Substitutions in an antibody Fv modelled against urease subunit beta

A binder for this site on urease subunit beta from Marinomonas sp. must cover strands, loops and a short helix where acidic and basic side chains lie close together among small nonpolar patches. Burying such a surface displaces water from charged groups, which then need suitable partners. Every structure and binding outcome here is a computed prediction, and nothing has been measured.

Target sequence: MIPGEIQVAEGVIELNVGRKTVKIRVENTGDRPVQIGSHYHFYEVNPALSFDRELTKGFRLNIASGTAVRFEPGQGREVELVEYAGTKTIYGFRGEVMGKLVGAE

Starting Fv: VH: QVQLVQSGAEVKKPGASVKVSCKASGYIFTNHKINWMRQAPGQGLEWMGWIYPRSGKKTYADKFQGRVTFTLDTSISTAYMELSRLRSDDTAVYYCARLNVGIVSGYPPKSIWGQGTLVTVSS VL: DVVMTQSPLSLPVTLGQPASISCRSSQSVVDSDGYTLLHWYLQKPGQSPQLLIYLVSKRASGVPDRFSGSGSGTDFTLKISRVEAEDVGVYYCMQYLNLRYTFGQGTKLEIK

Numbering is sequential along each chain, rather than by an antibody scheme. Binder residues are marked VH or VL, and unmarked residues belong to the target. Each mutant derives from the incumbent, the best design so far, and its substitutions are carried forward only if it replaces that design.

The first mutant changes VH arginine 54 to tryptophan and VH lysine 57 to tyrosine in CDR-H2. The arginine lies against Pro47 and the like-charged Arg53, while the lysine touches Thr29 and pairs with Asp31. Compared with the incumbent, the substitutions produce equivalent predicted binding. Tryptophan keeps the arginine's neighbours, and tyrosine covers Thr29, Gly30 and Ala48. Reduced repulsion and added packing may offset the loss of the salt bridge and of CDR-H3 backbone bonds.

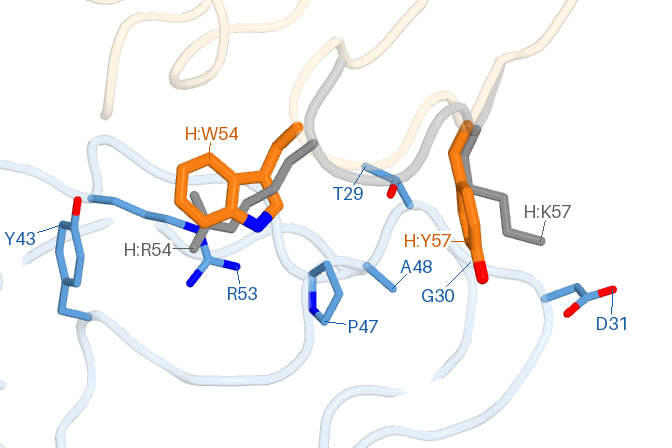
VH arginine 54 to tryptophan and lysine 57 to tyrosine, with old side chains gray, new ones orange, and target residues including Thr29, Asp31 and Arg53 blue. Here and below, any dashes link polar atoms that lie close in one sampled model; the text follows the consensus of the predictions, so the two can differ.

VL lysine 58 to asparagine alters a CDR-L2 residue with no persistent target contact. The variant is expected to leave the binder just as able to bind. Asparagine also stays clear of the target, which probably explains the indifference.

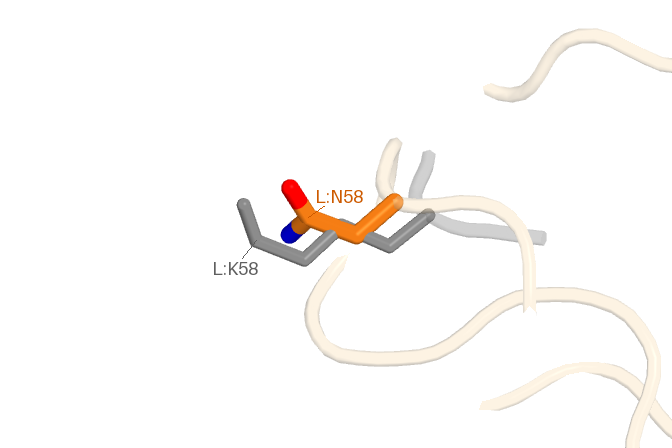
VL lysine 58 to asparagine, with no target residue near enough to draw.

VH threonine 30 to isoleucine changes a CDR-H1 residue that also lacks a stable contact. The computed verdict is slightly beneficial, and this mutant becomes the incumbent. Isoleucine does not engage the target either. VH Arg54 gains a salt bridge to Glu96, but the contacts offer no direct explanation.

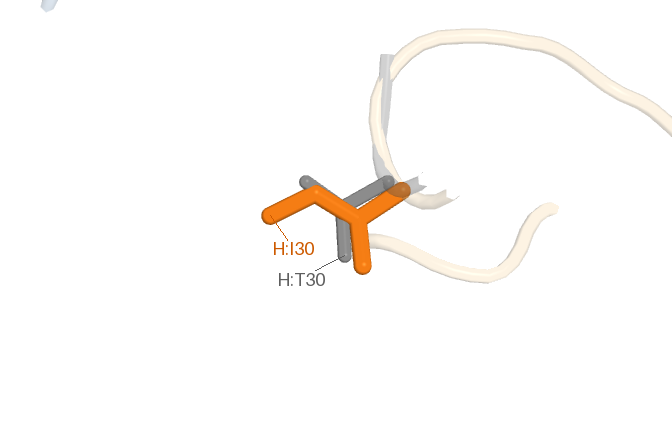
VH threonine 30 to isoleucine, with no target residue in range.

VH serine 105 to threonine modifies a CDR-H3 residue hydrogen-bonded to the Lys23 backbone. The resulting sequence is predicted to bind with unchanged tightness. Threonine only grazes Lys23 and Glu78, but a new backbone bond between VH Gly102 and Arg25 may compensate.

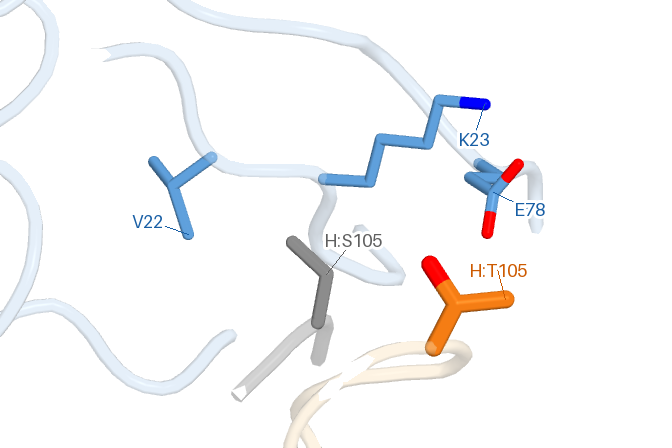
VH serine 105 to threonine, beside Val22, Lys23 and Glu78.

In CDR-H1, VH asparagine 31 to tyrosine accompanies VH histidine 32 to lysine. The asparagine rests on Arg53 and Glu54, and the histidine contacts Asp52 and hydrogen-bonds to Glu54. Set against the incumbent, the variant is predicted to be a far weaker binder. No reliable bound arrangement emerges, so contacts cannot explain the loss, and neither substitution can be singled out.

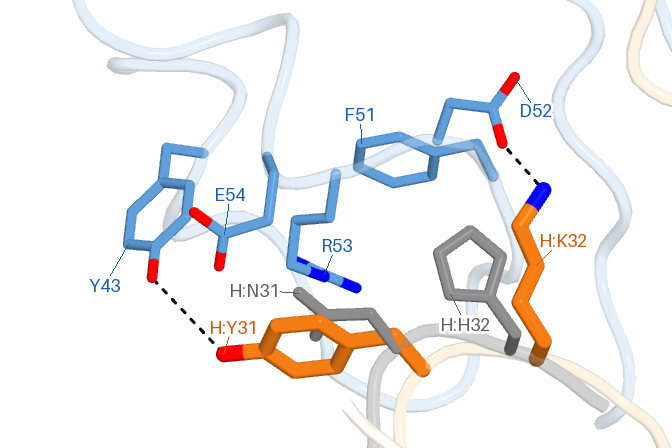
VH asparagine 31 to tyrosine and histidine 32 to lysine, with Asp52, Arg53 and Glu54.

VH isoleucine 103 to lysine puts a charge on a CDR-H3 residue whose backbone bonds to that of Arg25. The modelled binder now binds as before. Lysine merely brushes Lys23, Ile24 and Arg25, while VH Val104 adds possibly compensating contacts with Val22 and Asp52.

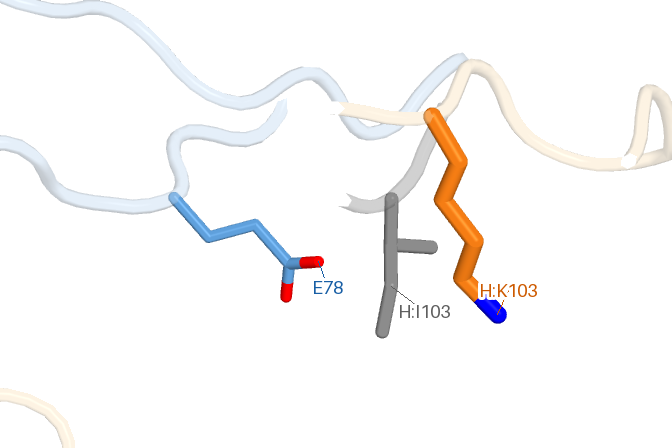
VH isoleucine 103 to lysine, with Glu78.

The next mutant combines VH lysine 57 to isoleucine with VH isoleucine 103 to leucine. In the incumbent, the lysine touches only Thr29, and the isoleucine makes its backbone bond to Arg25. Together the substitutions produce tighter predicted binding, and both are retained. VH Ile57 contacts Ala48 as well as Thr29, while VH Leu103 preserves the backbone bond. The extra nonpolar contact is a plausible contributor, although neither change is isolated.

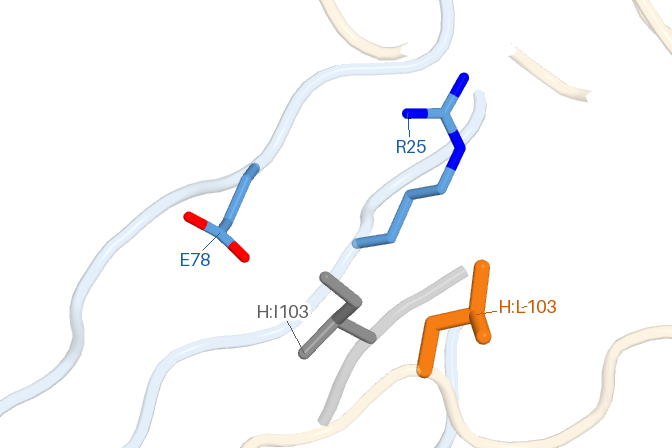
VH isoleucine 103 to leucine, with Arg25 and Glu78.

VH asparagine 31 to glutamate comes with VL aspartate 31 to tryptophan and VL serine 32 to leucine in CDR-L1. The original residues respectively hydrogen-bond to Glu54, pair with Arg25 and hydrogen-bond to Gln75. The variant is expected to bind about as well as the incumbent. Glutamate bonds to the Glu54 backbone but approaches the negative charges of Asp52 and Glu54, tryptophan covers Arg25, Gln75 and Gly76, and leucine disengages. VL Asp33 takes over the Arg25 salt bridge, perhaps cushioning the exchange.

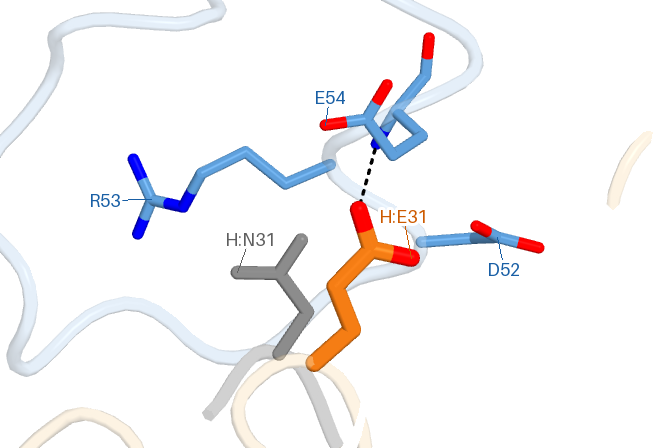
VH asparagine 31 to glutamate, beside Asp52, Arg53 and Glu54.

VH tyrosine 52 to threonine and VL leucine 37 to valine shorten two side chains. The tyrosine, in CDR-H2, lies over Leu49 and Ser50 and bonds to the Leu49 backbone; the leucine, in CDR-L1, leans on Arg25. The computed verdict is detrimental. Threonine reaches only Thr29 and valine scarcely meets Arg25, suggesting a cost from lost packing at one or both positions.

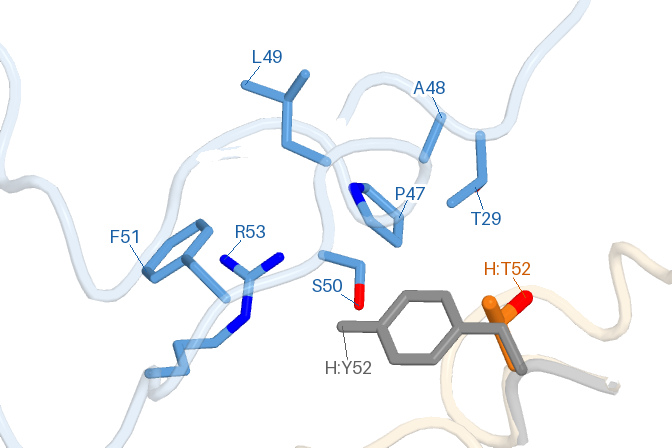
VH tyrosine 52 to threonine, with Thr29, Leu49 and Ser50.

VH lysine 33 to leucine replaces the CDR-H1 salt-bridge partner of Glu27. This sequence is predicted to bind more loosely. Leucine makes only glancing contact with Thr29 and Ser50, and its neighbours lose their hydrogen bonds to Glu54. As the substitution stands alone, the lysine evidently matters in the model, probably because it balances the charge of Glu27.

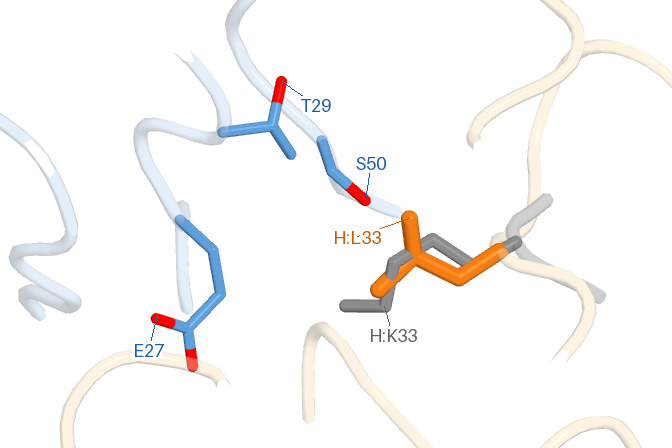
VH lysine 33 to leucine, with Glu27, Thr29 and Ser50.

VH glycine 102 to histidine, in CDR-H3, is paired with VL asparagine 98 to leucine, in CDR-L3. The glycine has no lasting contact, and the asparagine skims Gly74. Set against the incumbent, the variant is an equivalent predicted binder. Leucine remains peripheral, while histidine hydrogen-bonds to Arg25 and Glu27. CDR-H3 loses its backbone pairing with Lys23 and Arg25, which may cancel that gain.

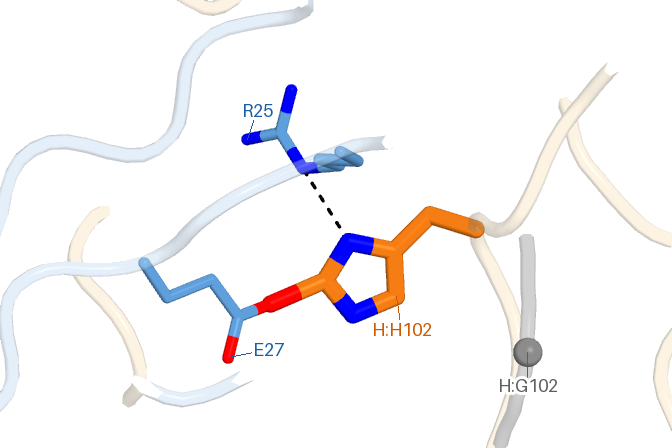
VH glycine 102 to histidine, near Arg25 and Glu27, with the old binder overlaid on the new pose.

VH serine 105 to threonine recurs in the present incumbent, where serine still bonds to the Lys23 backbone. The binder is again predicted to bind as before. This time threonine retains the backbone-to-backbone bond, an interaction that does not require a serine side chain.

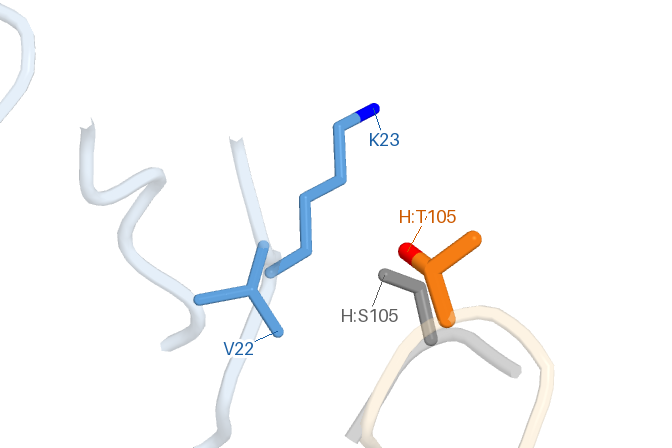
VH serine 105 to threonine, beside Val22 and Lys23.

VH glycine 102 to proline constrains CDR-H3 at a position without a stable contact. Compared with the incumbent, it produces equivalent computed binding. Proline grazes Arg25, and VH Leu103 loses its backbone bond there. New packing of VH Val101 against Arg25 and Glu27 may make up the difference.

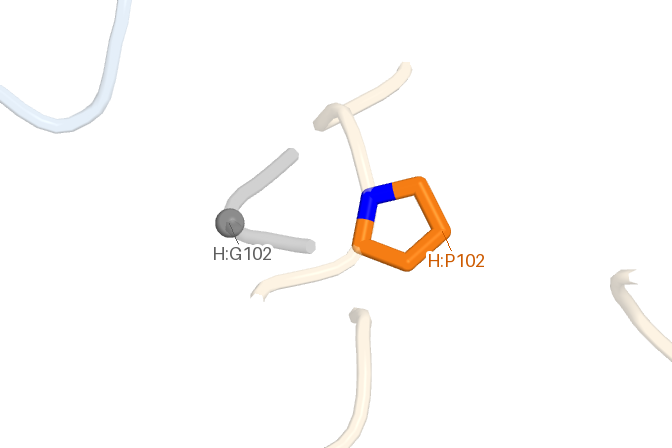
VH glycine 102 to proline, with the old binder overlaid on the new pose and no target residue in range.

Another mutant changes VH isoleucine 57 to asparagine, VH valine 101 to leucine and VL tyrosine 96 to histidine. The isoleucine touches Thr29 and Ala48, the CDR-H3 valine has no persistent partner, and the CDR-L3 tyrosine brushes Arg25 and Glu27. The variant is expected to leave the binder better able to bind, and it becomes the incumbent. Asparagine hydrogen-bonds to both the backbone and side chain of Thr29, which VH Tyr52 also touches again, while the other new residues add no contacts. An amide matched to this polar loop is the most visible explanation, but the credit belongs to the group.

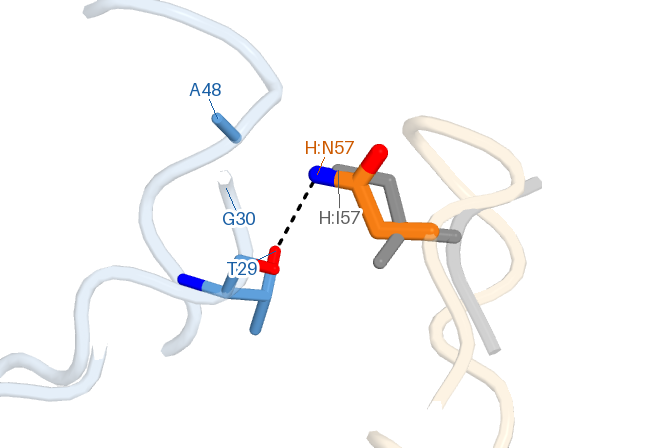
VH isoleucine 57 to asparagine, with Thr29, Gly30 and Ala48.

VH lysine 33 to leucine now accompanies VH arginine 54 to tyrosine. The lysine pairs with Glu27, and the arginine lies against Pro47 and Arg53. The predicted effect is detrimental. Tyrosine keeps that packing without the like charge, but leucine hardly reaches the target. A new hydrogen bond from VL His96 to Glu27 apparently cannot replace the salt bridge.

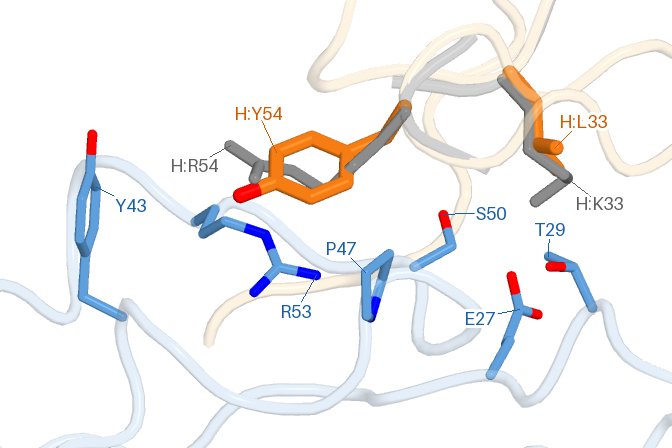
VH lysine 33 to leucine and arginine 54 to tyrosine, with Glu27, Pro47 and Arg53.

VL tyrosine 35 to histidine is combined with VL leucine 99 to lysine. The CDR-L1 tyrosine hydrogen-bonds to Glu78, and the CDR-L3 leucine sits against Glu27, Thr29 and Gly74. The sequence containing both is predicted to bind more loosely. Histidine preserves the Glu78 contacts, whereas lysine leaves Thr29, bonds to the Gly74 backbone and comes close to Arg25. Repulsion from that arginine is a likely cause, though the histidine may contribute.

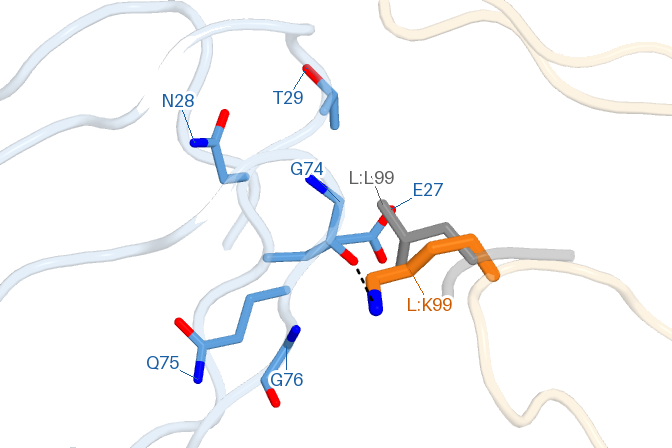
VL leucine 99 to lysine, with Glu27, Thr29, Gly74 and Gln75.

VH tyrosine 52 to serine is next joined to VL leucine 99 to lysine. Both original residues touch Thr29, and the tyrosine also covers Leu49 and Ser50. Against the incumbent, the variant is a far weaker binder in the prediction. Its placement on the target is uncertain, so a joint loss of packing around Thr29 remains conjecture.

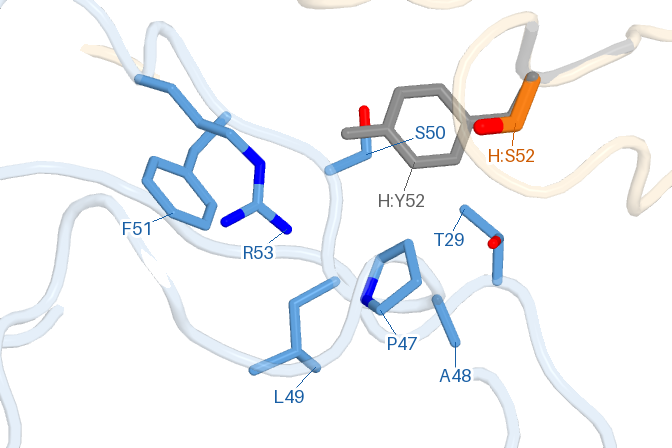
VH tyrosine 52 to serine, with Thr29, Leu49 and Ser50.

VH tyrosine 52 to threonine, made alone, removes the same ring and its bond to the Leu49 backbone. The modelled binder binds much as before, although threonine touches only Thr29. The ring thus seems dispensable here. This suggests that VL Val37 contributed to the earlier paired loss, although the incumbent has since changed.

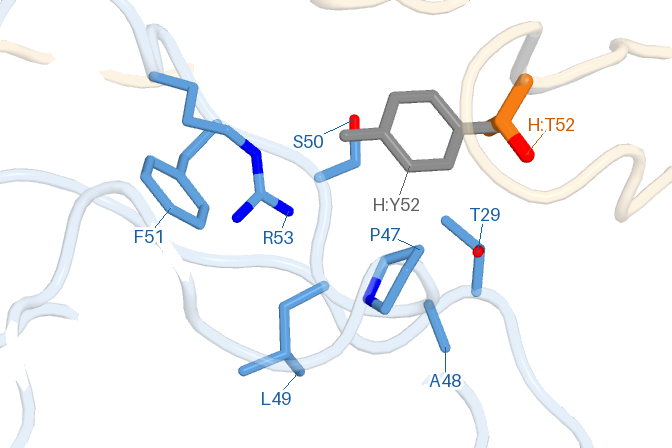
VH tyrosine 52 to threonine, beside Thr29, Leu49 and Ser50.

VH asparagine 31 to tyrosine and VH asparagine 57 to leucine replace amides that hydrogen-bond to Glu54 and Thr29, respectively. Compared with the incumbent, they produce much looser predicted binding. Tyrosine bonds to Tyr43 instead, still touching Arg53 and Glu54, and leucine contacts only Ala48. The lost hydrogen bonds may contribute. Both mutants containing VH Tyr31 fare very poorly, but neither isolates it.

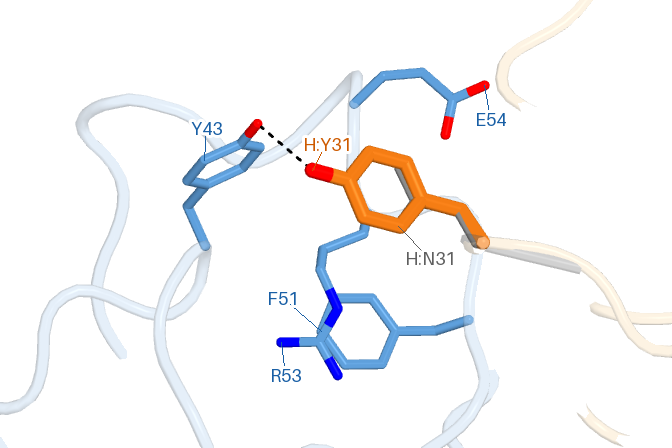
VH asparagine 31 to tyrosine, with Tyr43, Phe51, Arg53 and Glu54.

The best design carries VH Ile30, VH Asn57, VH Leu101, VH Leu103 and VL His96. It is predicted to bind far better than the starting Fv, with a confidently modelled interface.

Final Fv: VH: QVQLVQSGAEVKKPGASVKVSCKASGYIFINHKINWMRQAPGQGLEWMGWIYPRSGNKTYADKFQGRVTFTLDTSISTAYMELSRLRSDDTAVYYCARLNLGLVSGYPPKSIWGQGTLVTVSS VL: DVVMTQSPLSLPVTLGQPASISCRSSQSVVDSDGYTLLHWYLQKPGQSPQLLIYLVSKRASGVPDRFSGSGSGTDFTLKISRVEAEDVGVYYCMQHLNLRYTFGQGTKLEIK

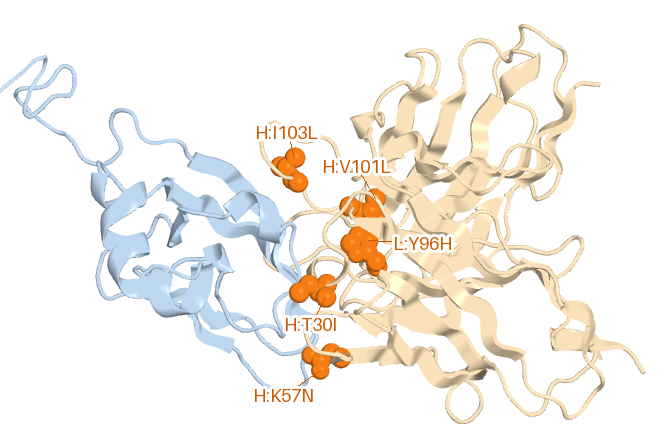
The final complex, with the target pale blue, the binder pale orange and side chains that differ from the start as orange spheres.

The predictions favor a binder that supplies partners for the adjacent charges of Arg25 and Glu27. The clearest preference is for lysine at VH 33, opposite Glu27. Arg25 is met by an aspartate in CDR-L1 and by VL Leu37, which is probably best left unshortened. Around Thr29, the favored arrangement combines a small hydrogen-bonding amide at VH 57 with packing from VH Trp50 and a nonpolar VL Leu99, while VH 52 accepts tyrosine or threonine in the final background.

At the helix, the preferred models retain VH Asn31 and VH His32 beside Asp52 to Glu54. CDR-H3 pairs its backbone with Lys23 and Arg25 and sets the nonpolar VH Val104 against Ile24 and Leu55, yet tolerates the side chains tried at VH 102, 103 and 105. Removing the like charge at VH 54 brings no evident benefit in the combinations tried. The predictions argue against replacing the charge at VH 33 with leucine and, on evidence from paired substitutions only, against tyrosine at VH 31 or lysine at VL 99.